# Recognizing a Helical Face of ATP Synthase Subunit Delta

## The covered surface

The surface considered here is a helical face of the target with a lysine-rich loop at its edge. Greasy valine, isoleucine and phenylalanine side chains lie among glutamates and aspartates, so a binder must bury oil and answer charge within a small area. The target is ATP synthase subunit delta from Mollicutes, part of the stalk that joins the two halves of the enzyme. The binder is a minibinder of 91 residues: three helices followed by a loop and a strongly acidic tail.

Every structure and every binding outcome below was computed; none was measured.

Target sequence: MVLKDNVIDNWANALTKIAVKENKVKKMLEQAHVLIEVLKNKNEFVDILTFKSAHDEEKRIKIIDDTFSQFNIDEDIMNAFKILVHMQAFVNARDILKKLRGKLVELDNMTYGVVWSTEEISAAQIKEIEEKMSKKINKEVKLVNKIDTKLIAGIQVVVHNKVYDGSLRSKLDEMKYQVLKEK

Starting binder sequence: MRSDANRILKRRLGRLFARVARLADESGESIDEEELEALERLLERLAENDNEEDFMELFTALMPIVVRFAIERHERGEFDDDDDWDDDDDD

Structure prediction before any mutation:
């Protein structure tokens, strides 16, 4: 079954959201590159997985596991492949991976993060933090502000589950300390 | 006597085998002699009869090799990104 382009895009979007939520954008991007190559050139593998044979769907699922199990392919990609086999739509797998790759490349060049603070931070302050973080990690950073009233004072920036609390807090403390030292 | 599905499958497996050979040249990895002998025995069984299970066994033996070679090429940065072309991707 050949899927419409907007359906293929929805598959890629779902996998992209999982990649962001689980902080595995780079892993899934690298695997998408590999799998696009694997499924290239007349899709003999695709035809076997799509082809209605004397073997049932369970045999085709086993082929996926036997082919990919030793290479630590992401489980959400593997599950997507198995769903496509079930739908007799595996012919669309390479196109889904190409859309996924495009979306993940954009995210790999743009990184999401959260700025936790005790009070709302202005858009100008958020943009300043984004610029500083972008220079630090050499990627475009997009931050959303969230409130955590349990913070005593200051801010905490979290990007890809890494906490950049010390460097930003240390800079703010250093500026405050210098003002106090000078009197 | 044979189904069109089996004839198509046999032809497609032939192309997959040729692809493995090409990828071996490009990746610097090889199919060792024991793997090659096992693949040849499977091909001989298929030539004698159209057993669908033997087709699938051959496929199961070939595809991990394709994946291994694709991973090695990716690690060396030798991928073409896309093949939709009227020109060669040799630049």
């Amino acid at each position: 079954m050949v899927l419409k382009d907007n359906v293929i895009d929805n598959w890629a979007n779902a996998l992209t959201k999982i990649a962001v939520k689980e902080n595995k954008v780079k892993k899934m991007l690298e695997q998408a590159h590999v799998l696009i190559e694997v499924l290239k050139n007349k899709n003999e593998f695709v035809d076997i997985l799509t082809f209605k044979s004397a073997h049932d769907e369970e045999k085709r699922i086993k082929i996926i596991d036997d082919t990919f199990s030793q290479f630590n392919i992401d489980e959400d990609i593997m599950n997507a492949f198995k769903i496509l086999v079930h739908m007799q739509a595996f012919v669309n797998a390479r196109d889904i991976l190409k859309k996924l790759r495009g979306k993940l490349v954009e995210l790999d060049n743009m990184t999401y993060g959260v700025v936790w603070s005790t009070e709302e931070i202005s858009a100008a302050q958020i943009k300043e933090i984004e610029e500083k973080m972008s220079k630090k990690i050499n990627k475009e950073v997009k931050l959303v502000n969230k409130i955590d009233t349990k913070l005593i004072a200051g801010i905490q920036v979290v990007v890809h589950n890494k906490v950049y609390d010390g460097s930003l807090r240390s800079k703010l403390d250093e500026m405050k300390y210098q003002v106090l030292k000078e009197k | 006597m044979r189904s069109d599905a089996n004839r198509i499958l046999k032809r497609r497996l032939g192309r997959l085998f040729a692809r493995v050979a090409r990828l071996a040249d490009e990746s610097g990895e090889s199919i060792d002699e024991e793997e090659l002998e096992a693949l040849e025995r499977l091909l001989e069984r298929l030539a004698e009869n159209d057993n669908e299970e033997d087709f699938m066994e051959l496929f199961t033996a070939l595809m991990p090799i394709v994946v291994r070679f694709a991973i090695e090429r990716h690690e060396r940065g030798e991928f073409d990104d896309d093949d939709d072309w009227d020109d060669d991707d040799d630049d």

The starting binder served as the first template. Its modelled pose was too uncertain for any contact to be assigned to its residues.

## The third helix and the loop beyond

Trial 1 combined Glu52→Tyr/Met63→Gly, both on the binder's third helix. What the old residues touched could not be said. The log for Glu52→Tyr/Met63→Gly against the template read: predicted worse. The template stayed, and the new pose was equally uncertain. Glycine removes a side chain and tends to loosen a helix, which may have contributed, but the two mutations cannot be separated.

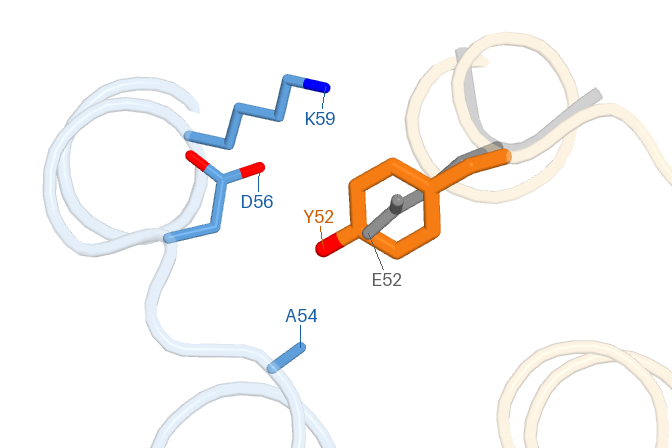
Close-up of Glu52→Tyr, with the old side chain gray, the new one orange, and target residues Ala54, Asp56 and Lys59 blue. Dashes in these pictures mark polar contacts in a single prediction; the discussion ignores those that don't recur across predictions.

Trial 2 made the mutation Phe79→His in the loop after the third helix, again with no dependable contacts beforehand. The status of Phe79→His was diminished predicted affinity, and the template was retained. No reliable contacts emerged. Histidine is smaller and more polar than phenylalanine, so a loss of greasy surface is a possible reason.

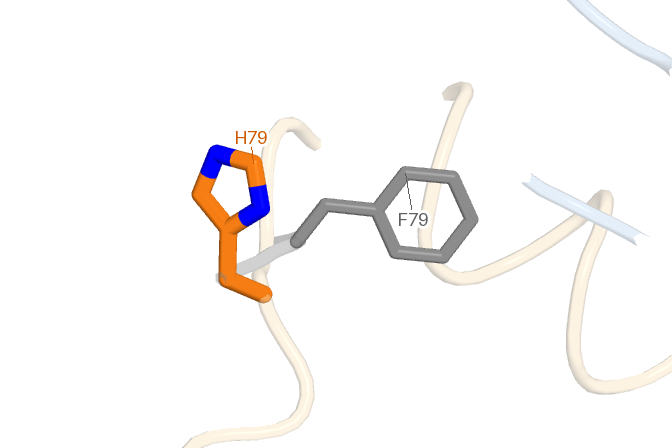
Close-up of Phe79→His, with no target residue near enough to be drawn.

## The first helix

Trial 3 turned to the binder's first helix with Arg19→Asn. The arginine's partners were still unknown. The binder was changed by Arg19→Asn, and what followed for predicted binding was impairment; the template did not change. The pose remained unclear, but asparagine is shorter and uncharged, and a lost positive charge could matter opposite a target surface rich in acids.

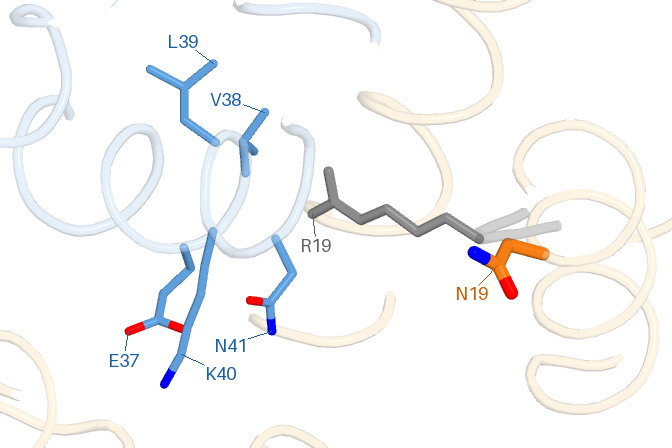
Close-up of Arg19→Asn, with target residues Glu37, Val38, Leu39, Lys40 and Asn41.

Trial 4 replaced another arginine of this helix, Arg12→Leu, whose earlier contacts were likewise undefined. The Arg12→Leu substitution was predicted to enhance affinity for the target, and it became the new template. The model now settled into a confident pose, with Leu12 against the target's Asp47. That single contact does not explain the gain; a greasier helix face may have helped.

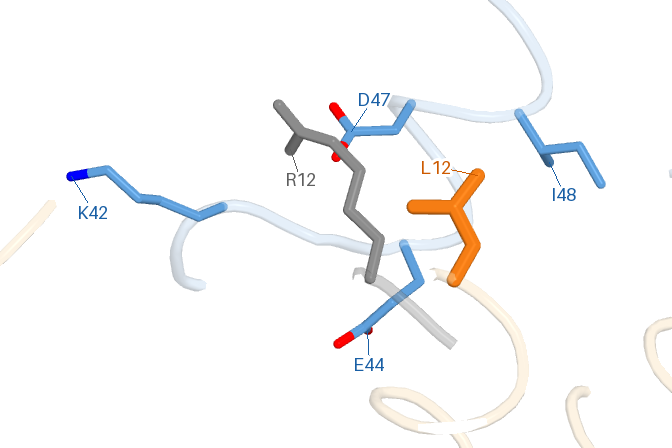
Close-up of Arg12→Leu, with target residues Lys42, Glu44, Asp47 and Ile48.

## The buried face of the third helix

Trial 5 paired Ile71→Gln on the third helix with Trp85→Asp in the tail. Ile71 had lain against the target's Val34 and Phe71, while Trp85 had no steady partner. The log for Ile71→Gln/Trp85→Asp against the template read: predicted about equivalent. The template stayed. Gln71 kept both neighbours, and Asp85 formed salt bridges with the target's Arg94 and Lys98. Those new charge pairs brought no net predicted gain, though opposing effects of the two mutations could be hidden.

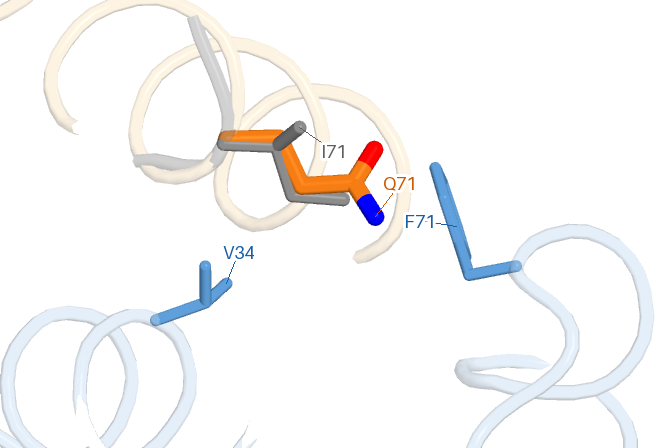
Close-up of Ile71→Gln, with target residues Val34 and Phe71.

Trial 6 tested Thr60→Ile. Thr60 had touched the target's Ile63 and Asp66, one greasy neighbour and one charged. The status of Thr60→Ile was a large predicted loss of affinity, so the template was kept. The confident pose disappeared, leaving no new contacts to read. Isoleucine is bulkier and lacks threonine's hydroxyl, either of which may suit this mixed site poorly.

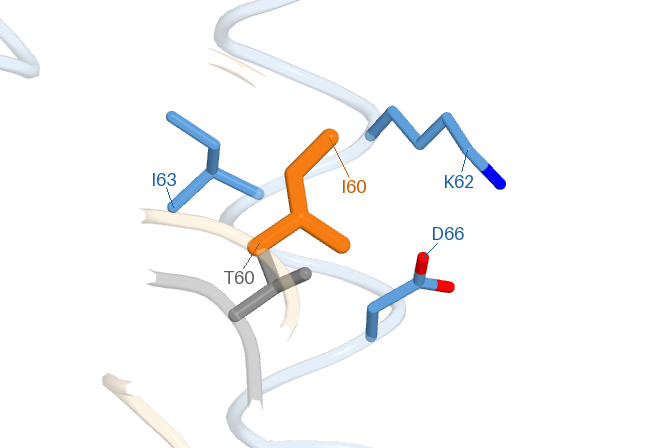
Close-up of Thr60→Ile, with target residues Lys62, Ile63 and Asp66.

Trial 7 lengthened a greasy side chain with Val67→Ile. Val67 had sat among the target's Val38, Phe68 and Phe71. The binder was changed by Val67→Ile, with impairment of predicted binding, and the template remained in place. Ile67 held all three neighbours and added Thr67 of the target, but the binder's Arg68 let go of Phe71. The extra bulk may have disturbed the packing around it.

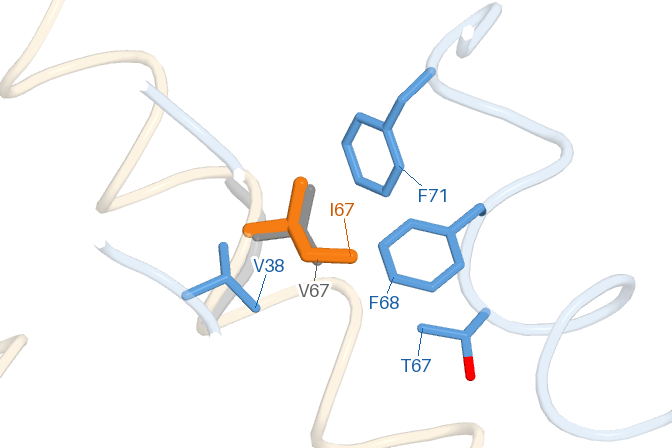
Close-up of Val67→Ile, with target residues Val38, Thr67, Phe68 and Phe71.

Trial 8 exchanged an aromatic ring for a flexible chain, Phe59→Met. Phe59 had packed against the target's Glu44, Phe45 and Ile48. The Phe59→Met substitution was predicted to reduce affinity for the target severely, and the template was unchanged. No confident pose survived. Loss of the broad, rigid ring is the likely reason.

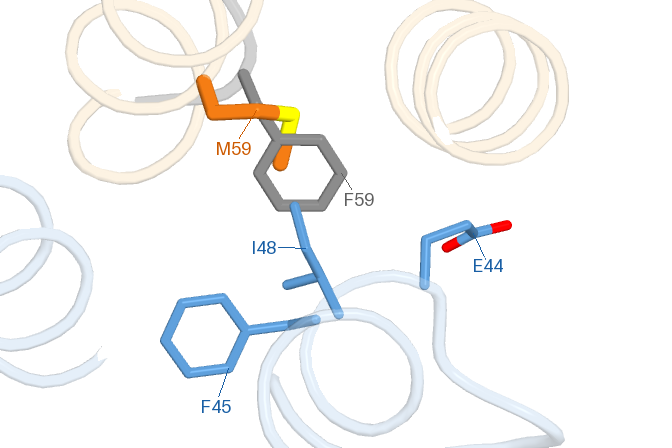
Close-up of Phe59→Met, with target residues Glu44, Phe45 and Ile48.

Trial 9 introduced Pro64→Gln. Pro64 had rested on the target's Thr67 and Phe71. The log for Pro64→Gln against the template read: predicted far better. It became the new template. Gln64 kept both contacts and gained hydrogen bonds to the target's Gln70 and to the backbone of Asp66. Nearby, the binder's Glu52 formed a salt bridge with Lys59, and Phe79 reached His33; Met56 moved from Ile48 to Lys59, and Met63 left Thr67. The probable reason is that glutamine's amide can hydrogen-bond where proline's side chain cannot.

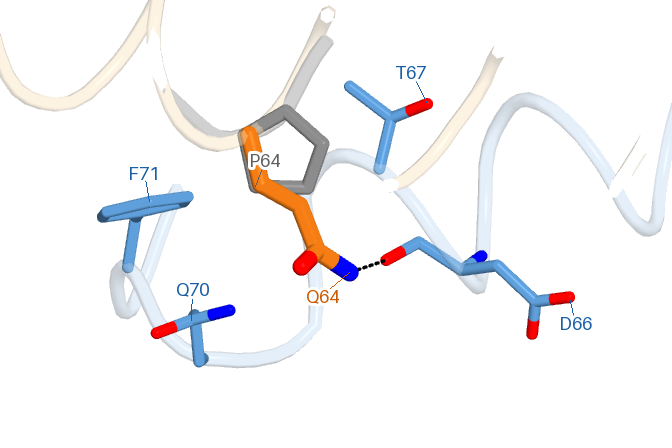
Close-up of Pro64→Gln, with target residues Asp66, Thr67, Gln70 and Phe71.

## Around Glu44 and Phe45

Trial 10 cut back the first helix with Leu16→Gly. Leu16 had packed against the target's Glu44. The status of Leu16→Gly was diminished predicted affinity, and the template was retained. Gly16 kept only a marginal touch on Glu44. Met63 of the binder moved onto that residue, but Thr60 lost Ile63. Glycine offers no side chain to fill the space, a plausible cause.

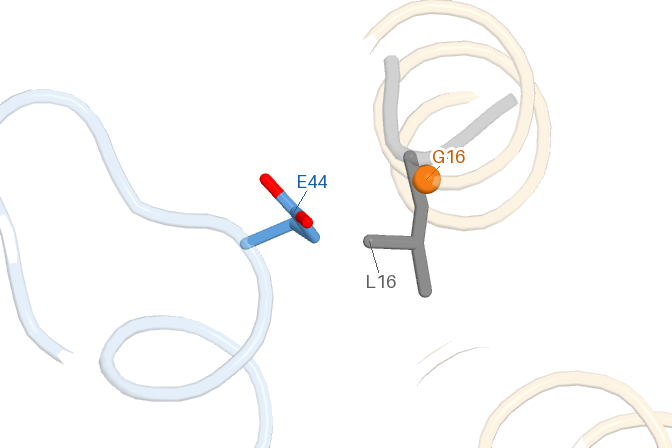
Close-up of Leu16→Gly, with target residue Glu44.

Trial 11 joined Phe59→Trp to Trp85→Tyr. Phe59 still covered Glu44, Phe45 and Ile48 of the target, and Trp85 still lacked a steady partner. The binder was changed by Phe59→Trp/Trp85→Tyr, with little or no net effect on predicted binding; the template stayed. Trp59 held the same three neighbours, and Tyr85 found none. Elsewhere, the binder's Ala5, Leu9 and Glu52 gained Phe51, while Leu9 lost Ile48 and both Arg15 and Leu16 lost their packing on Glu44. An aromatic ring retained at position 59 may account for the tolerance.

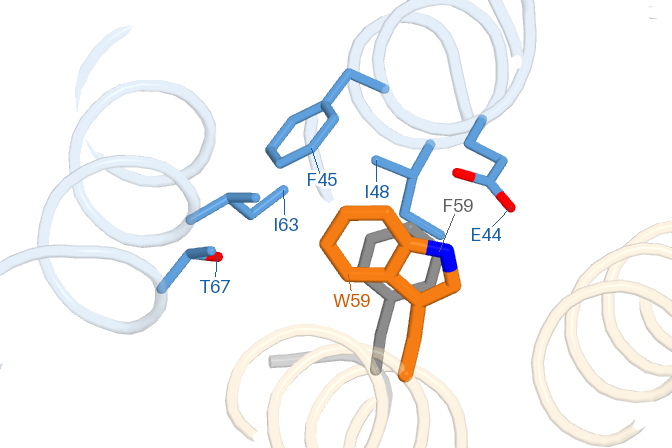
Close-up of Phe59→Trp, with target residues Glu44, Phe45, Ile48, Ile63 and Thr67.

## The acidic tail

Trial 12 made the small change Asp86→Glu. Asp86 had made only slight contact with the target's Asn41. The Asp86→Glu substitution was predicted to be roughly neutral with respect to affinity, and the template was not replaced. Glu86 had no steady contact. The charge was preserved and little contact was there to lose.

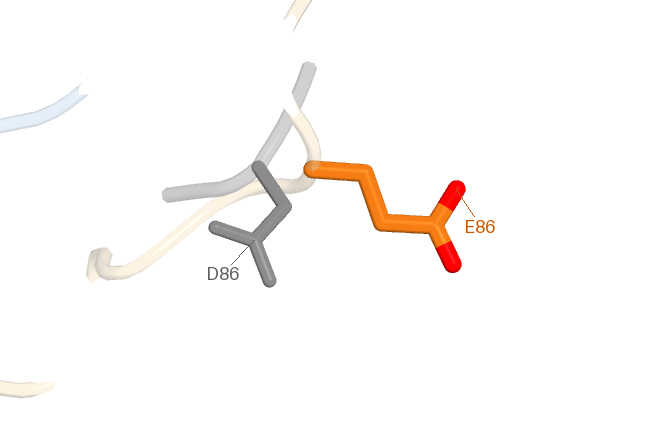
Close-up of Asp86→Glu, with no target residue near enough to be drawn.

Trial 13 returned to the unpartnered Trp85 with Trp85→Met. The log for Trp85→Met against the template read: predicted about equivalent. The template stayed. Met85 also lacked a steady contact. Around it, the binder's Asp87 reached Asn41, while Phe79 lost Glu37 and Asp80 came close to that same acid, an unfavourable pairing of like charges. A side chain without a partner probably has little to lose.

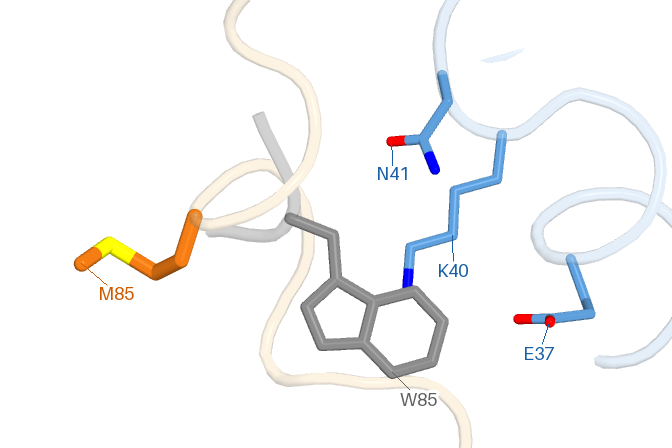
Close-up of Trp85→Met, with target residues Glu37, Lys40 and Asn41.

## Between the helices

Trial 14 combined Leu36→Ala on the second helix with His74→Tyr on the third. Leu36 had no steady target contact; His74 had packed against the target's His33 and Val34. The status of Leu36→Ala/His74→Tyr was improved predicted affinity, and the pair entered the template. Tyr74 kept both neighbours and added Glu30, while Met56 shifted from Lys59 to Ile48. Tyrosine's larger ring may explain the wider contact, but the share due to Leu36→Ala is unknown.

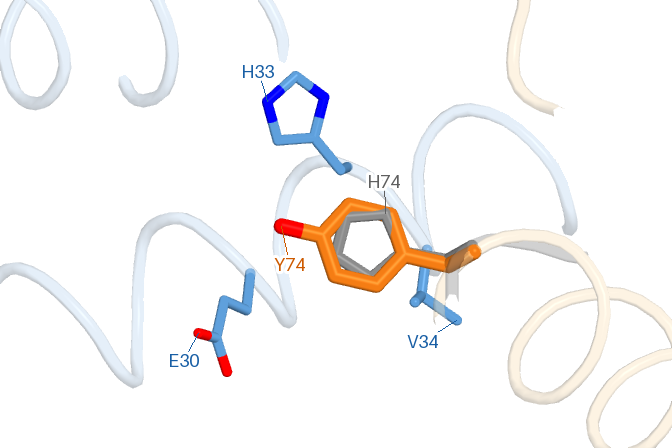
Close-up of His74→Tyr, with target residues Glu30, His33 and Val34.

Trial 15 joined Ala5→Tyr on the first helix to Val67→Ile. Ala5 had only grazed the target's Phe51, and Val67 again sat among Val38, Phe68 and Phe71. The binder was changed by Ala5→Tyr/Val67→Ile, with about the same predicted binding, and the template was kept. Tyr5 packed on Phe51, Ser53 and His55; Ile67 held its three neighbours, but Arg68 again lost Phe71. Tyrosine's added surface may have offset a cost at position 67, though the altered template could also explain the milder result.

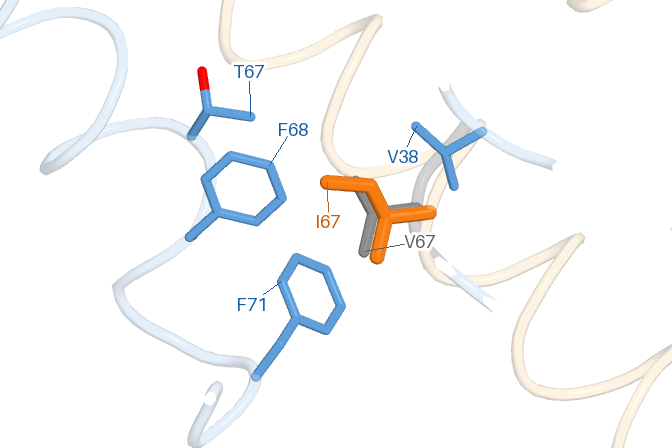
Close-up of Val67→Ile, with target residues Val38, Thr67, Phe68 and Phe71.

## The assembled interface

The best design was therefore the template from trial 14, carrying Arg12→Leu, Leu36→Ala, Pro64→Gln and His74→Tyr. It was predicted to bind far better than the starting binder, in a confident pose.

Final binder sequence: MRSDANRILKRLLGRLFARVARLADESGESIDEEEAEALERLLERLAENDNEEDFMELFTALMQIVVRFAIERYERGEFDDDDDWDDDDDD

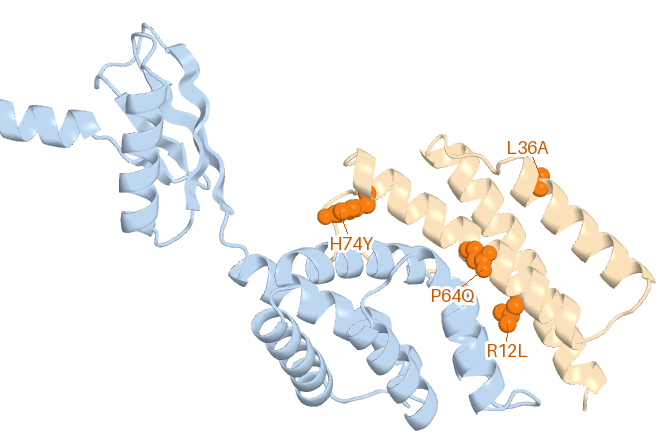
The whole final complex, with the target pale blue, the binder pale orange, and the side chains that differ from the start shown as orange spheres.

## What this surface wants from a binder

The predictions favor a third helix that presents a broad aromatic at position 59 against the target's Glu44, Phe45 and Ile48; tryptophan was tolerated there in a paired trial, whereas methionine was not. They favor threonine over isoleucine at 60, and at 64 a glutamine that can hydrogen-bond beside Asp66 and Gln70. Valine is the safer choice at 67, since isoleucine was harmful alone and neutral only in company. Tyrosine at 74 looks promising over His33 and Val34, although its benefit was never isolated.

On the first helix, the predictions favor leucine at 12 and 16. Arginine is preferred to asparagine at 19, where the final model pairs it with Glu44 and the backbone of the Lys40 loop. Arg15 makes similar contacts but was never varied.

In the tail, the final model pairs Asp83, Asp87 and Asp91 with the target's Arg101, Lys40 and Lys42, a sensible match of charge that also went untested. Position 85 appears permissive. What to avoid is glycine at 16, where packing is needed, and added bulk or lost aromatic surface on the buried face of the third helix. A new contact, even a salt bridge, is not by itself a reason to expect tighter binding.